# Mutating a minibinder against an Acrobeloides nanus NR LBD protein

The target is the NR LBD domain-containing protein from Acrobeloides nanus, possibly a single domain of it.

Target sequence: MDQETFNKSQGLWIPFHHKQLNLLINPMKSLKLTEYELVYLIAQILWTLQDDEDYSEQTRLVAEEVSEQIASELHNYYLYQIGLTNYAHRLVNLTKLIESSKVVLNAKKDVFILARIFDLFECDLTKSELFDWKE

Starting binder: MKKSSAELAKELIEKIKEKAKKIKGKDEKKFEARQKFLDGAKEVIEIPDDPDSKELSDKKIFFFFGLLTFDPEDDNLEKFLEFLKKLFKKK

This is the structural model for those sequences.
Amino acid sequence: MDQETFNKSQGLWIPFHHKQLNLLINPMKSLKLTEYELVYLIAQILWTLQDDEDYSEQTRLVAEEVSEQIASELHNYYLYQIGLTNYAHRLVNLTKLIESSKVVLNAKKDVFILARIFDLFECDLTKSELFDWKE
Amino acid sequence: MKKSSAELAKELIEKIKEKAKKIKGKDEKKFEARQKFLDGAKEVIEIPDDPDSKELSDKKIFFFFGLLTFDPEDDNLEKFLEFLKKLFKKK
């Protein structure tokens, strides 16, 4: 989004969400994530338990096992598949993406964010009945 | 022979799915939905990136943001996944 379009958008209700979205999209594109790294990010986000949810103890134990498995597999991926022994900086960048995604996730069920994604990628949101739902 | 990054990613998804099967009772449906989203990633990771810029394809980013927009337990997640399948059939 250029500066002129941004200035015209001053009536929007979620300017900080727009900023967070761009800060997430731009790093995702520039990092050239591998297919494995993309799945790693998705898995970490899906298996992060929210503190305000009432999960069973069984669920918490399984989530810990999954988190340990995901971390171990990423380590093996970098060392043995890619041959990258010093992956610390790359891991920091992946962790920043996860932290940024938590901010966007906390705005959950915000159809406006999805509309901004469609606008940024020139997708036709108006042809999808997916987003013509109550609430 | 050396496996591709995409092949290893699909294997990771299956390992997670096997562990997720241990979740029973009240949380079972919540994590079945999470696994459905993760299964959708198997198709998404096959989409080619931009060969010139090496940038992540817009469809992969769009899929990722679907995760951040929809509650995994939300019935609209299945509608979103069906929408993505239609979008990807043109490849």

All structures and outcomes here are computed predictions, with no affinity measurements behind them.

## 1. S5N

Q: In the binder's first helix, Ser5 touches and hydrogen-bonds to target Tyr77. What does S5N do?

A: It ranks level with the baseline, the best design so far, which is still the starting binder. Asn5 keeps the hydrogen bond and reaches target Thr34, so either small polar residue seems to serve.

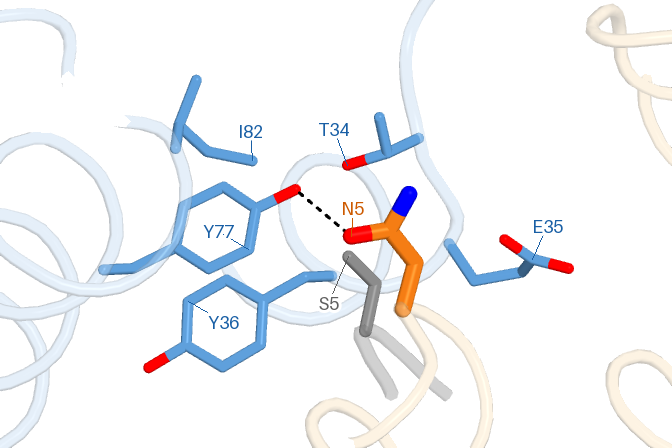
S5N beside target Thr34, Glu35, Tyr36, Tyr77 and Ile82, with the old side chain gray, the new one orange and the target blue. The close-ups each come from a single predicted structure, whose polar contacts are dashed; the text counts only contacts that most of the models share.

## 2. S4G

Q: The binder's loop residue Ser4 only grazes target Gln81. How does S4G fare?

A: The predicted effect is neutral. Gly4 has no lasting contact with the target, but there was probably little to lose.

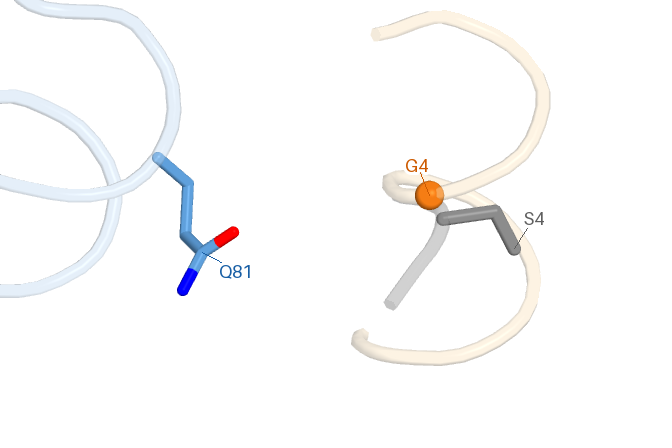
S4G near target Gln81.

## 3. S53N

Q: Ser53, in a binder loop, makes no consistent contact with the target. Does S53N matter?

A: The ranking holds steady. Asn53 also stays clear of the target, which likely makes this polar exchange harmless.

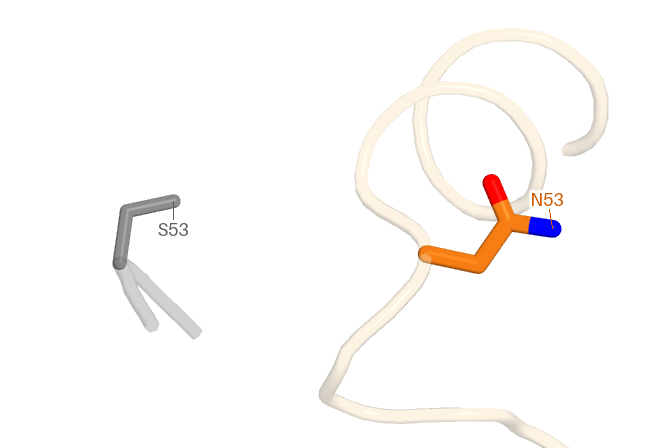
S53N, with the old binder overlaid on the new pose and no target residue close enough to draw.

## 4. L8I

Q: Leu8, in the binder's first helix, rests against target Tyr36, Tyr77 and Gln81. What follows from L8I?

A: It is expected neither to help nor to hurt. Ile8 keeps Tyr36 and Gln81 but loses Tyr77, a contact that appears dispensable.

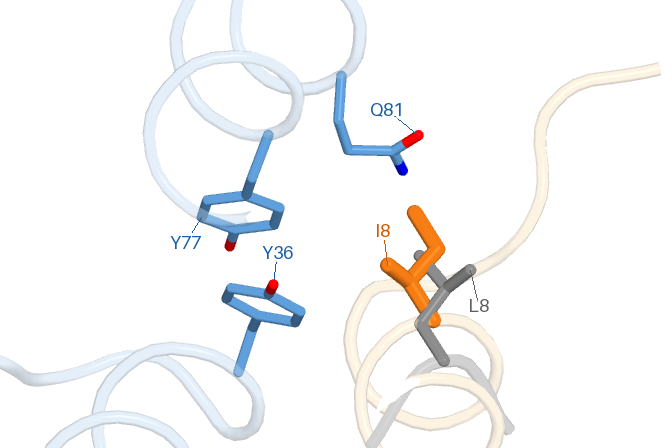
L8I beside target Tyr36, Tyr77 and Gln81.

## 5. S5V

Q: S5V removes the hydroxyl that binder Ser5 uses to hydrogen-bond to target Tyr77. What is the result?

A: The variant ranks alongside the baseline. Val5 merely brushes target Thr34, Glu35, Tyr36 and Tyr77, suggesting that the hydrogen bond kept by asparagine is optional.

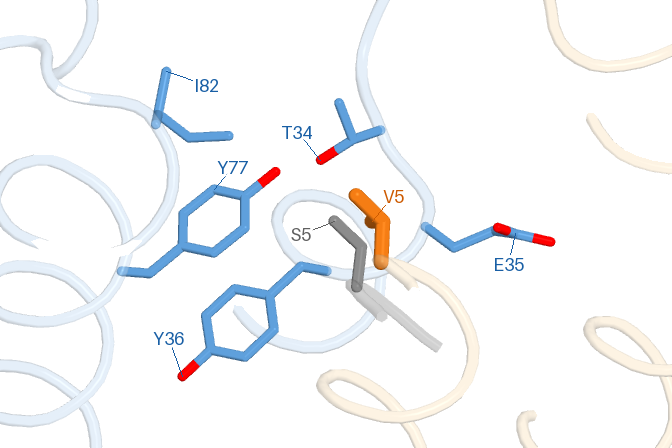
S5V among target Thr34, Glu35, Tyr36, Tyr77 and Ile82.

## 6. G66L

Q: Gly66, in the binder's third helix, has no lasting target contact. What does G66L bring?

A: The predicted effect is positive, and this variant becomes the baseline. Leu66 only skims target Trp133, while binder Glu55 gains contact with target Lys32 and binder Lys26 with target Asp54. So little direct contact hardly explains the gain. Leucine favors helices far more than glycine does, and may steady this one.

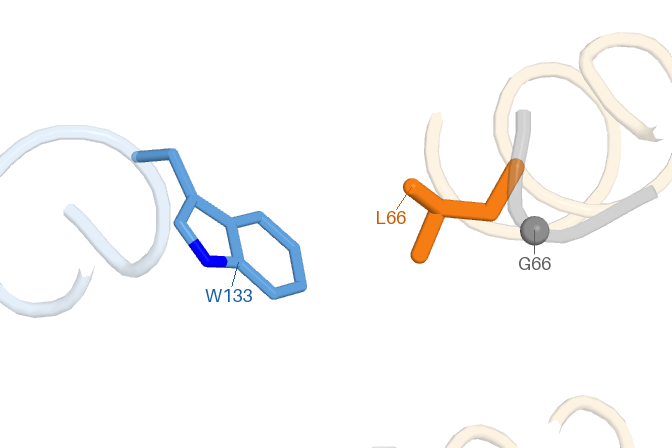
G66L near target Trp133.

## 7. F31N

Q: Phe31, in the binder's second helix, nestles against target Trp47, Leu49, Tyr55 and Thr59. How does F31N compare?

A: It ranks about the same. Asn31 retains only a faint touch on Trp47. The contacts do not explain why giving up so much aromatic packing is tolerated.

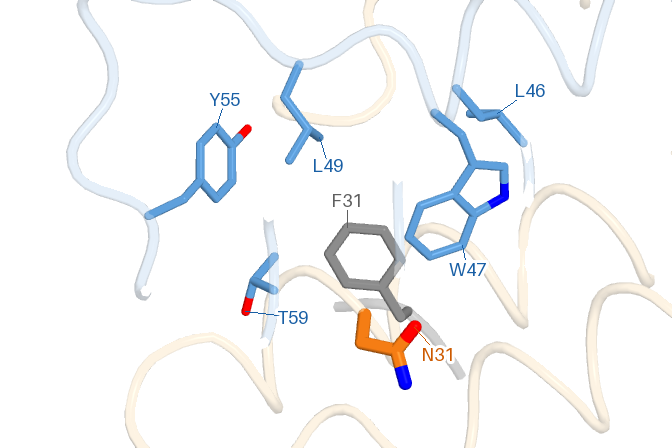
F31N among target Leu46, Trp47, Leu49, Tyr55 and Thr59.

## 8. K22E

Q: Ending the binder's first helix, Lys22 touches target Val62, forms a salt bridge with Glu65 and hydrogen-bonds through its backbone to Gln58. What if K22E reverses its charge?

A: Predicted binding is essentially unchanged. Glu22 keeps the Gln58 and Val62 contacts but puts a negative charge near Glu65. The salt bridge probably contributes little.

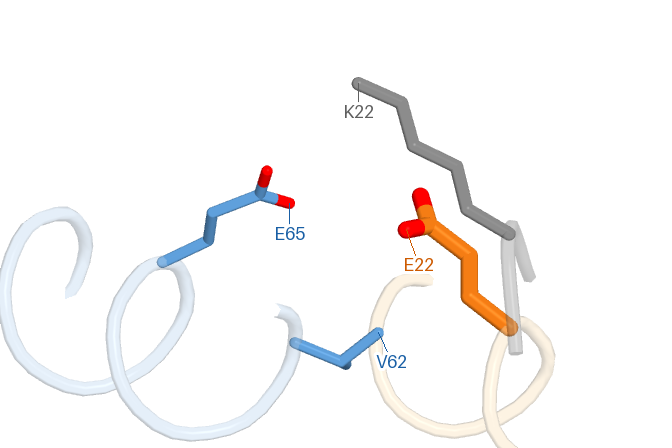
K22E beside target Val62 and Glu65.

## 9. F64A

Q: Phe64, in the binder's third helix, lies against target Glu35, Leu38 and Ile42. What happens with F64A?

A: The predicted effect is negligible. Ala64 reaches only Leu38, which binder Leu68 now also touches, perhaps making up for part of the missing ring.

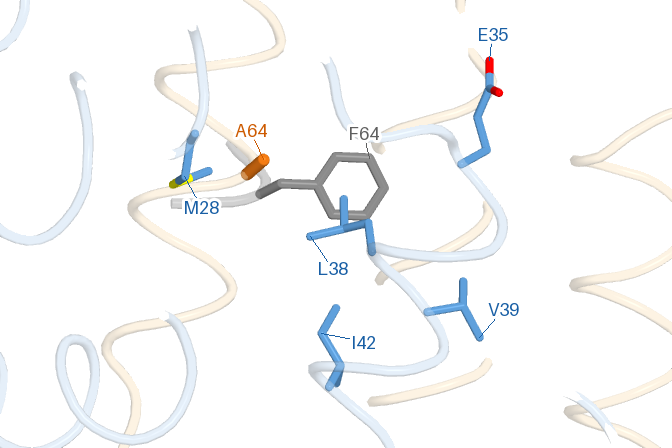
F64A among target Met28, Glu35, Leu38, Val39 and Ile42.

## 10. K22R

Q: Binder Lys22 meets target Gln58, Val62 and Glu65. Where does K22R rank?

A: Level with the baseline. Arg22 reproduces the same interactions, salt bridge included, and so seems to offer nothing new.

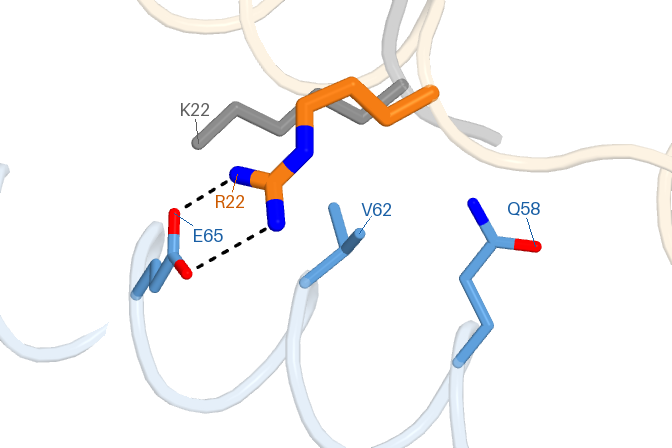
K22R beside target Gln58, Val62 and Glu65.

## 11. F65M

Q: Phe65, in the binder's third helix, presses against target Gln20, Leu24, Ile25, Met28 and Val104. What does F65M do?

A: This variant is expected to be a stronger binder, and it joins G66L in the baseline. Met65 keeps those contacts except Val104. Binder Ile61 now reaches target Ile25, and binder Asp74 forms a salt bridge with target Lys109. A less bulky side chain may let the helix settle better on this mostly hydrophobic patch.

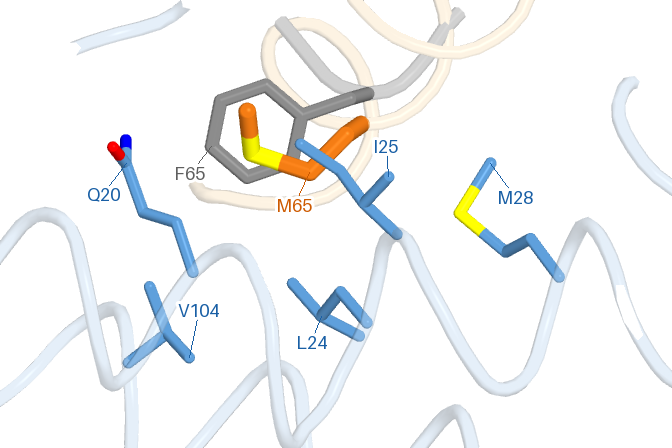
F65M among target Gln20, Leu24, Ile25, Met28 and Val104.

## 12. E55P

Q: The binder's loop residue Glu55 leans on target Lys32 and forms a salt bridge with it. How does E55P fare?

A: The ranking hardly moves. Pro55 makes no regular target contact, so the charge pair looks expendable, as solvent-exposed ones often are.

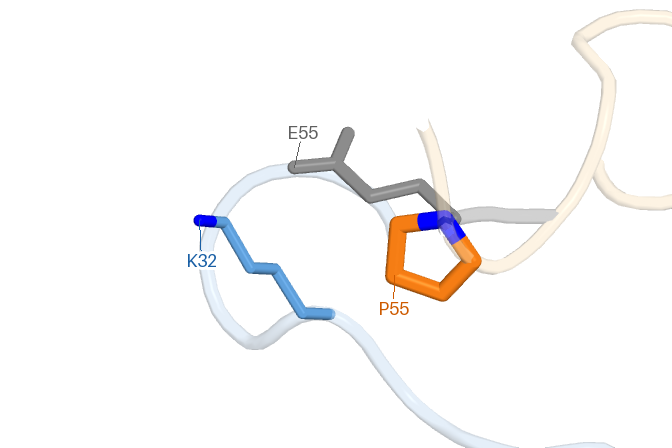
E55P near target Lys32.

## 13. F64K

Q: F64K puts a charge where binder Phe64 meets target Glu35, Leu38 and Ile42. What is predicted?

A: No real change. Like alanine, Lys64 touches only Leu38, again joined by binder Leu68, and it forms no salt bridge with Glu35. This position apparently needs no aromatic ring.

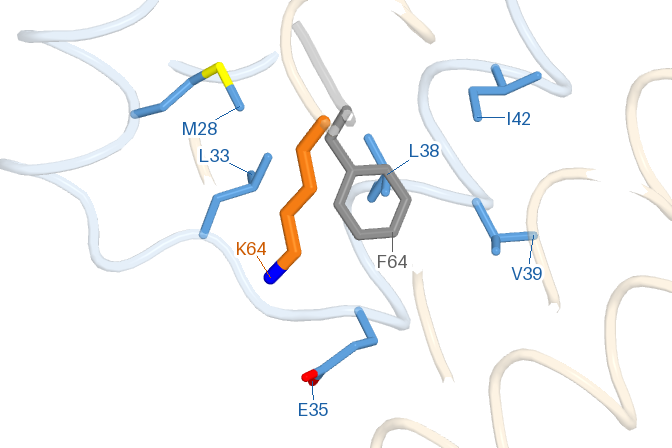
F64K among target Met28, Leu33, Glu35, Leu38, Val39 and Ile42.

## 14. D74L

Q: Asp74, in the loop after the binder's third helix, forms a salt bridge with target Lys109. What comes of D74L?

A: It is expected to hurt, and Asp74 stays. Leu74 contacts target Lys108, Lys109 and Phe112, while binder Phe70 loses target Ile45 and Leu46. A greasy side chain may suit these lysines poorly and shift the loop. The lost bridge is unlikely to be the whole cause, since it also vanishes with E55P.

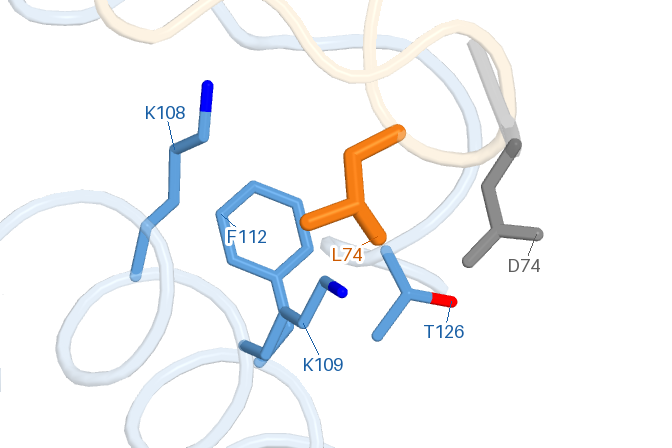
D74L near target Lys108, Lys109, Phe112 and Thr126, with the old binder overlaid on the new pose.

## 15. M65H

Q: Binder Met65 sits against target Gln20, Leu24, Ile25 and Met28. How does M65H compare?

A: It ranks about even, so methionine stays. His65 hydrogen-bonds to Gln20 and still touches the others. Both residues are less bulky than phenylalanine, hinting that fit matters more here than hydrophobicity.

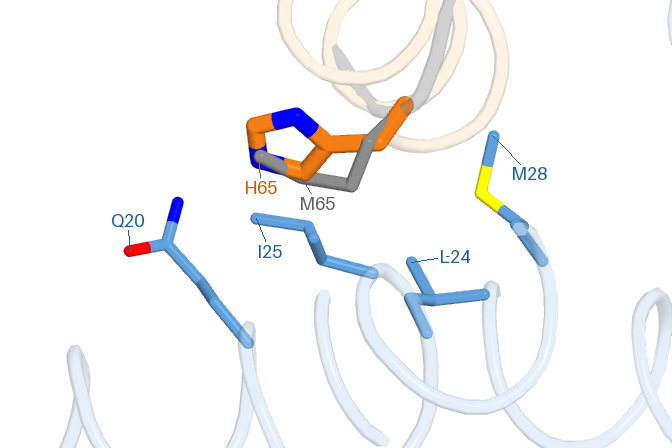
M65H among target Gln20, Leu24, Ile25 and Met28.

## 16. F70A

Q: The binder's loop residue Phe70 covers target Ile42, Ile45 and Leu46. What is the effect of F70A?

A: The predicted effect is neutral. Ala70 only grazes target Ile45 and Leu105, but binder Pro72 gains contact with Leu46 and may partly compensate.

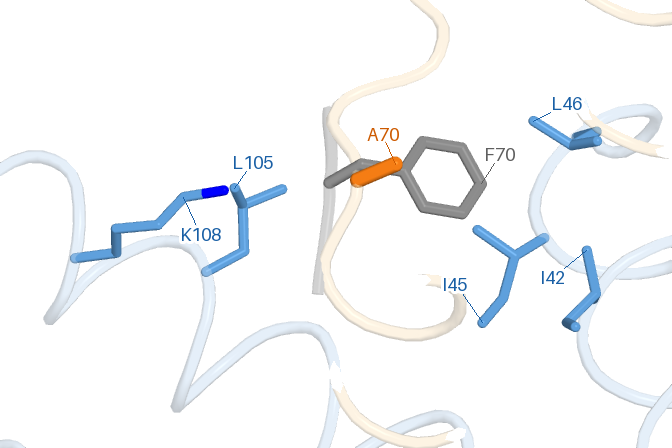
F70A among target Ile42, Ile45, Leu46, Leu105 and Lys108.

## 17. E73Y

Q: The binder's loop residue Glu73 hydrogen-bonds to target Tyr55 and lies against target Glu53, despite their shared charge. What does E73Y do?

A: It ranks lower and is not kept. Tyr73 hydrogen-bonds to both residues, so the local contacts do not explain the drop. Farther away, binder Lys3, Lys19 and Lys24 lose their links to target Gln81, Glu65 and Gln58, respectively. The ring may shift how the whole binder sits.

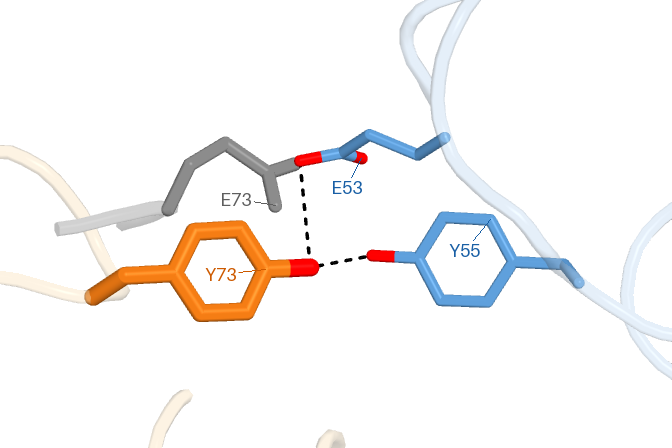
E73Y beside target Glu53 and Tyr55, with the old binder overlaid on the new pose.

## 18. K22Y

Q: K22Y places an aromatic ring where binder Lys22 contacts target Gln58, Val62 and Glu65. How does it fare?

A: Binding is expected to stay about the same. Tyr22 keeps only the backbone hydrogen bond to Gln58. Glutamate and arginine keep it too, so side-chain identity seems unimportant here.

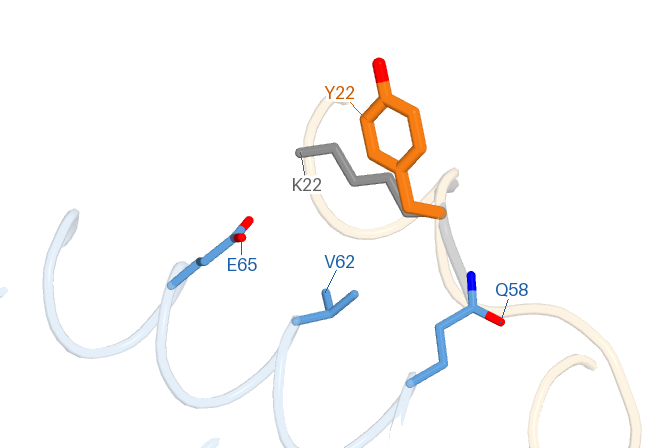
K22Y beside target Gln58, Val62 and Glu65.

## 19. L8T

Q: Binder Leu8 touches target Tyr36, Tyr77 and Gln81. What changes with the smaller, polar side chain of L8T?

A: The variant ranks with the baseline. Like isoleucine, Thr8 keeps Tyr36 and Gln81 and loses Tyr77, and it adds a hydrogen bond to Gln81. The site appears to accept either chemistry.

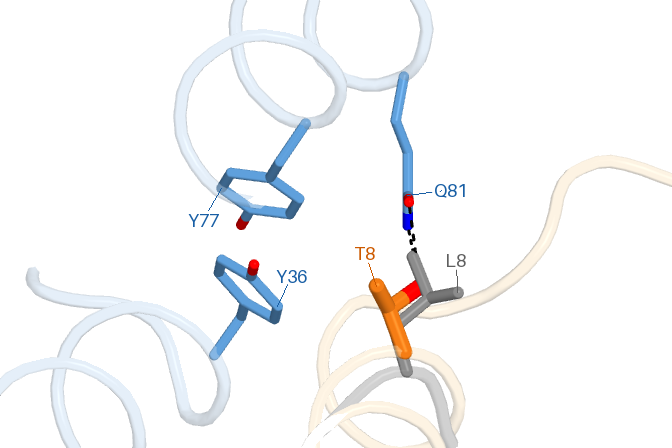
L8T beside target Tyr36, Tyr77 and Gln81.

## The best design and what the target favors

The best design carries G66L and F65M. It ranks far higher than the starting binder, and its interface is predicted with confidence.

Final binder: MKKSSAELAKELIEKIKEKAKKIKGKDEKKFEARQKFLDGAKEVIEIPDDPDSKELSDKKIFFFMLLLTFDPEDDNLEKFLEFLKKLFKKK

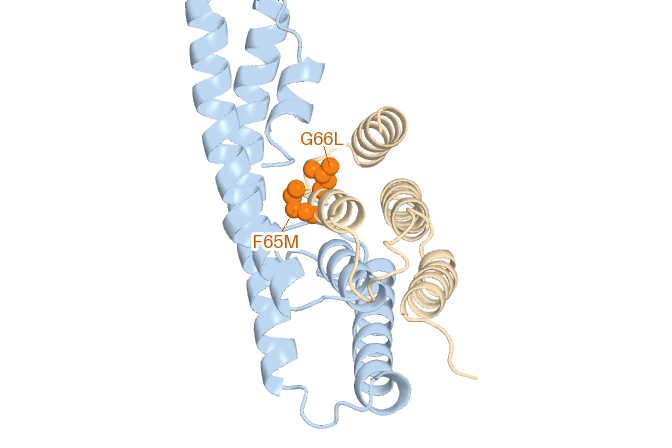
The final complex, with the target pale blue, the binder pale orange and the side chains of G66L and F65M as orange spheres.

The predictions favor leucine over glycine at binder position 66, probably for helix stability. At position 65, facing target Leu24, Ile25 and Met28, they favor methionine over phenylalanine, with histidine doing about as well as methionine.

Much of the modelled interface rests on hydrophobic binder residues that were never mutated, so their importance is inferred. Ile16, Ala20 and Ile23 surround target Trp47. Phe37, Leu38, Leu67 and Leu68 cover target Ile42, and Ile61 meets target Ile25 and Met28. Among the untested polar contacts, binder Asp27 hydrogen-bonds to target Ser56 and Thr59, and binder Arg34 to target Tyr55 and the Leu46 backbone.

Binder positions 4, 5, 8, 22, 31, 53, 55, 64 and 70 tolerate the single mutations tried, even where a ring or salt bridge is lost. The acidic loop is less forgiving. The predictions favor keeping binder Glu73 near target Tyr55 and binder Asp74 near target Lys109, and avoiding tyrosine at 73 and leucine at 74, even though both make new local contacts.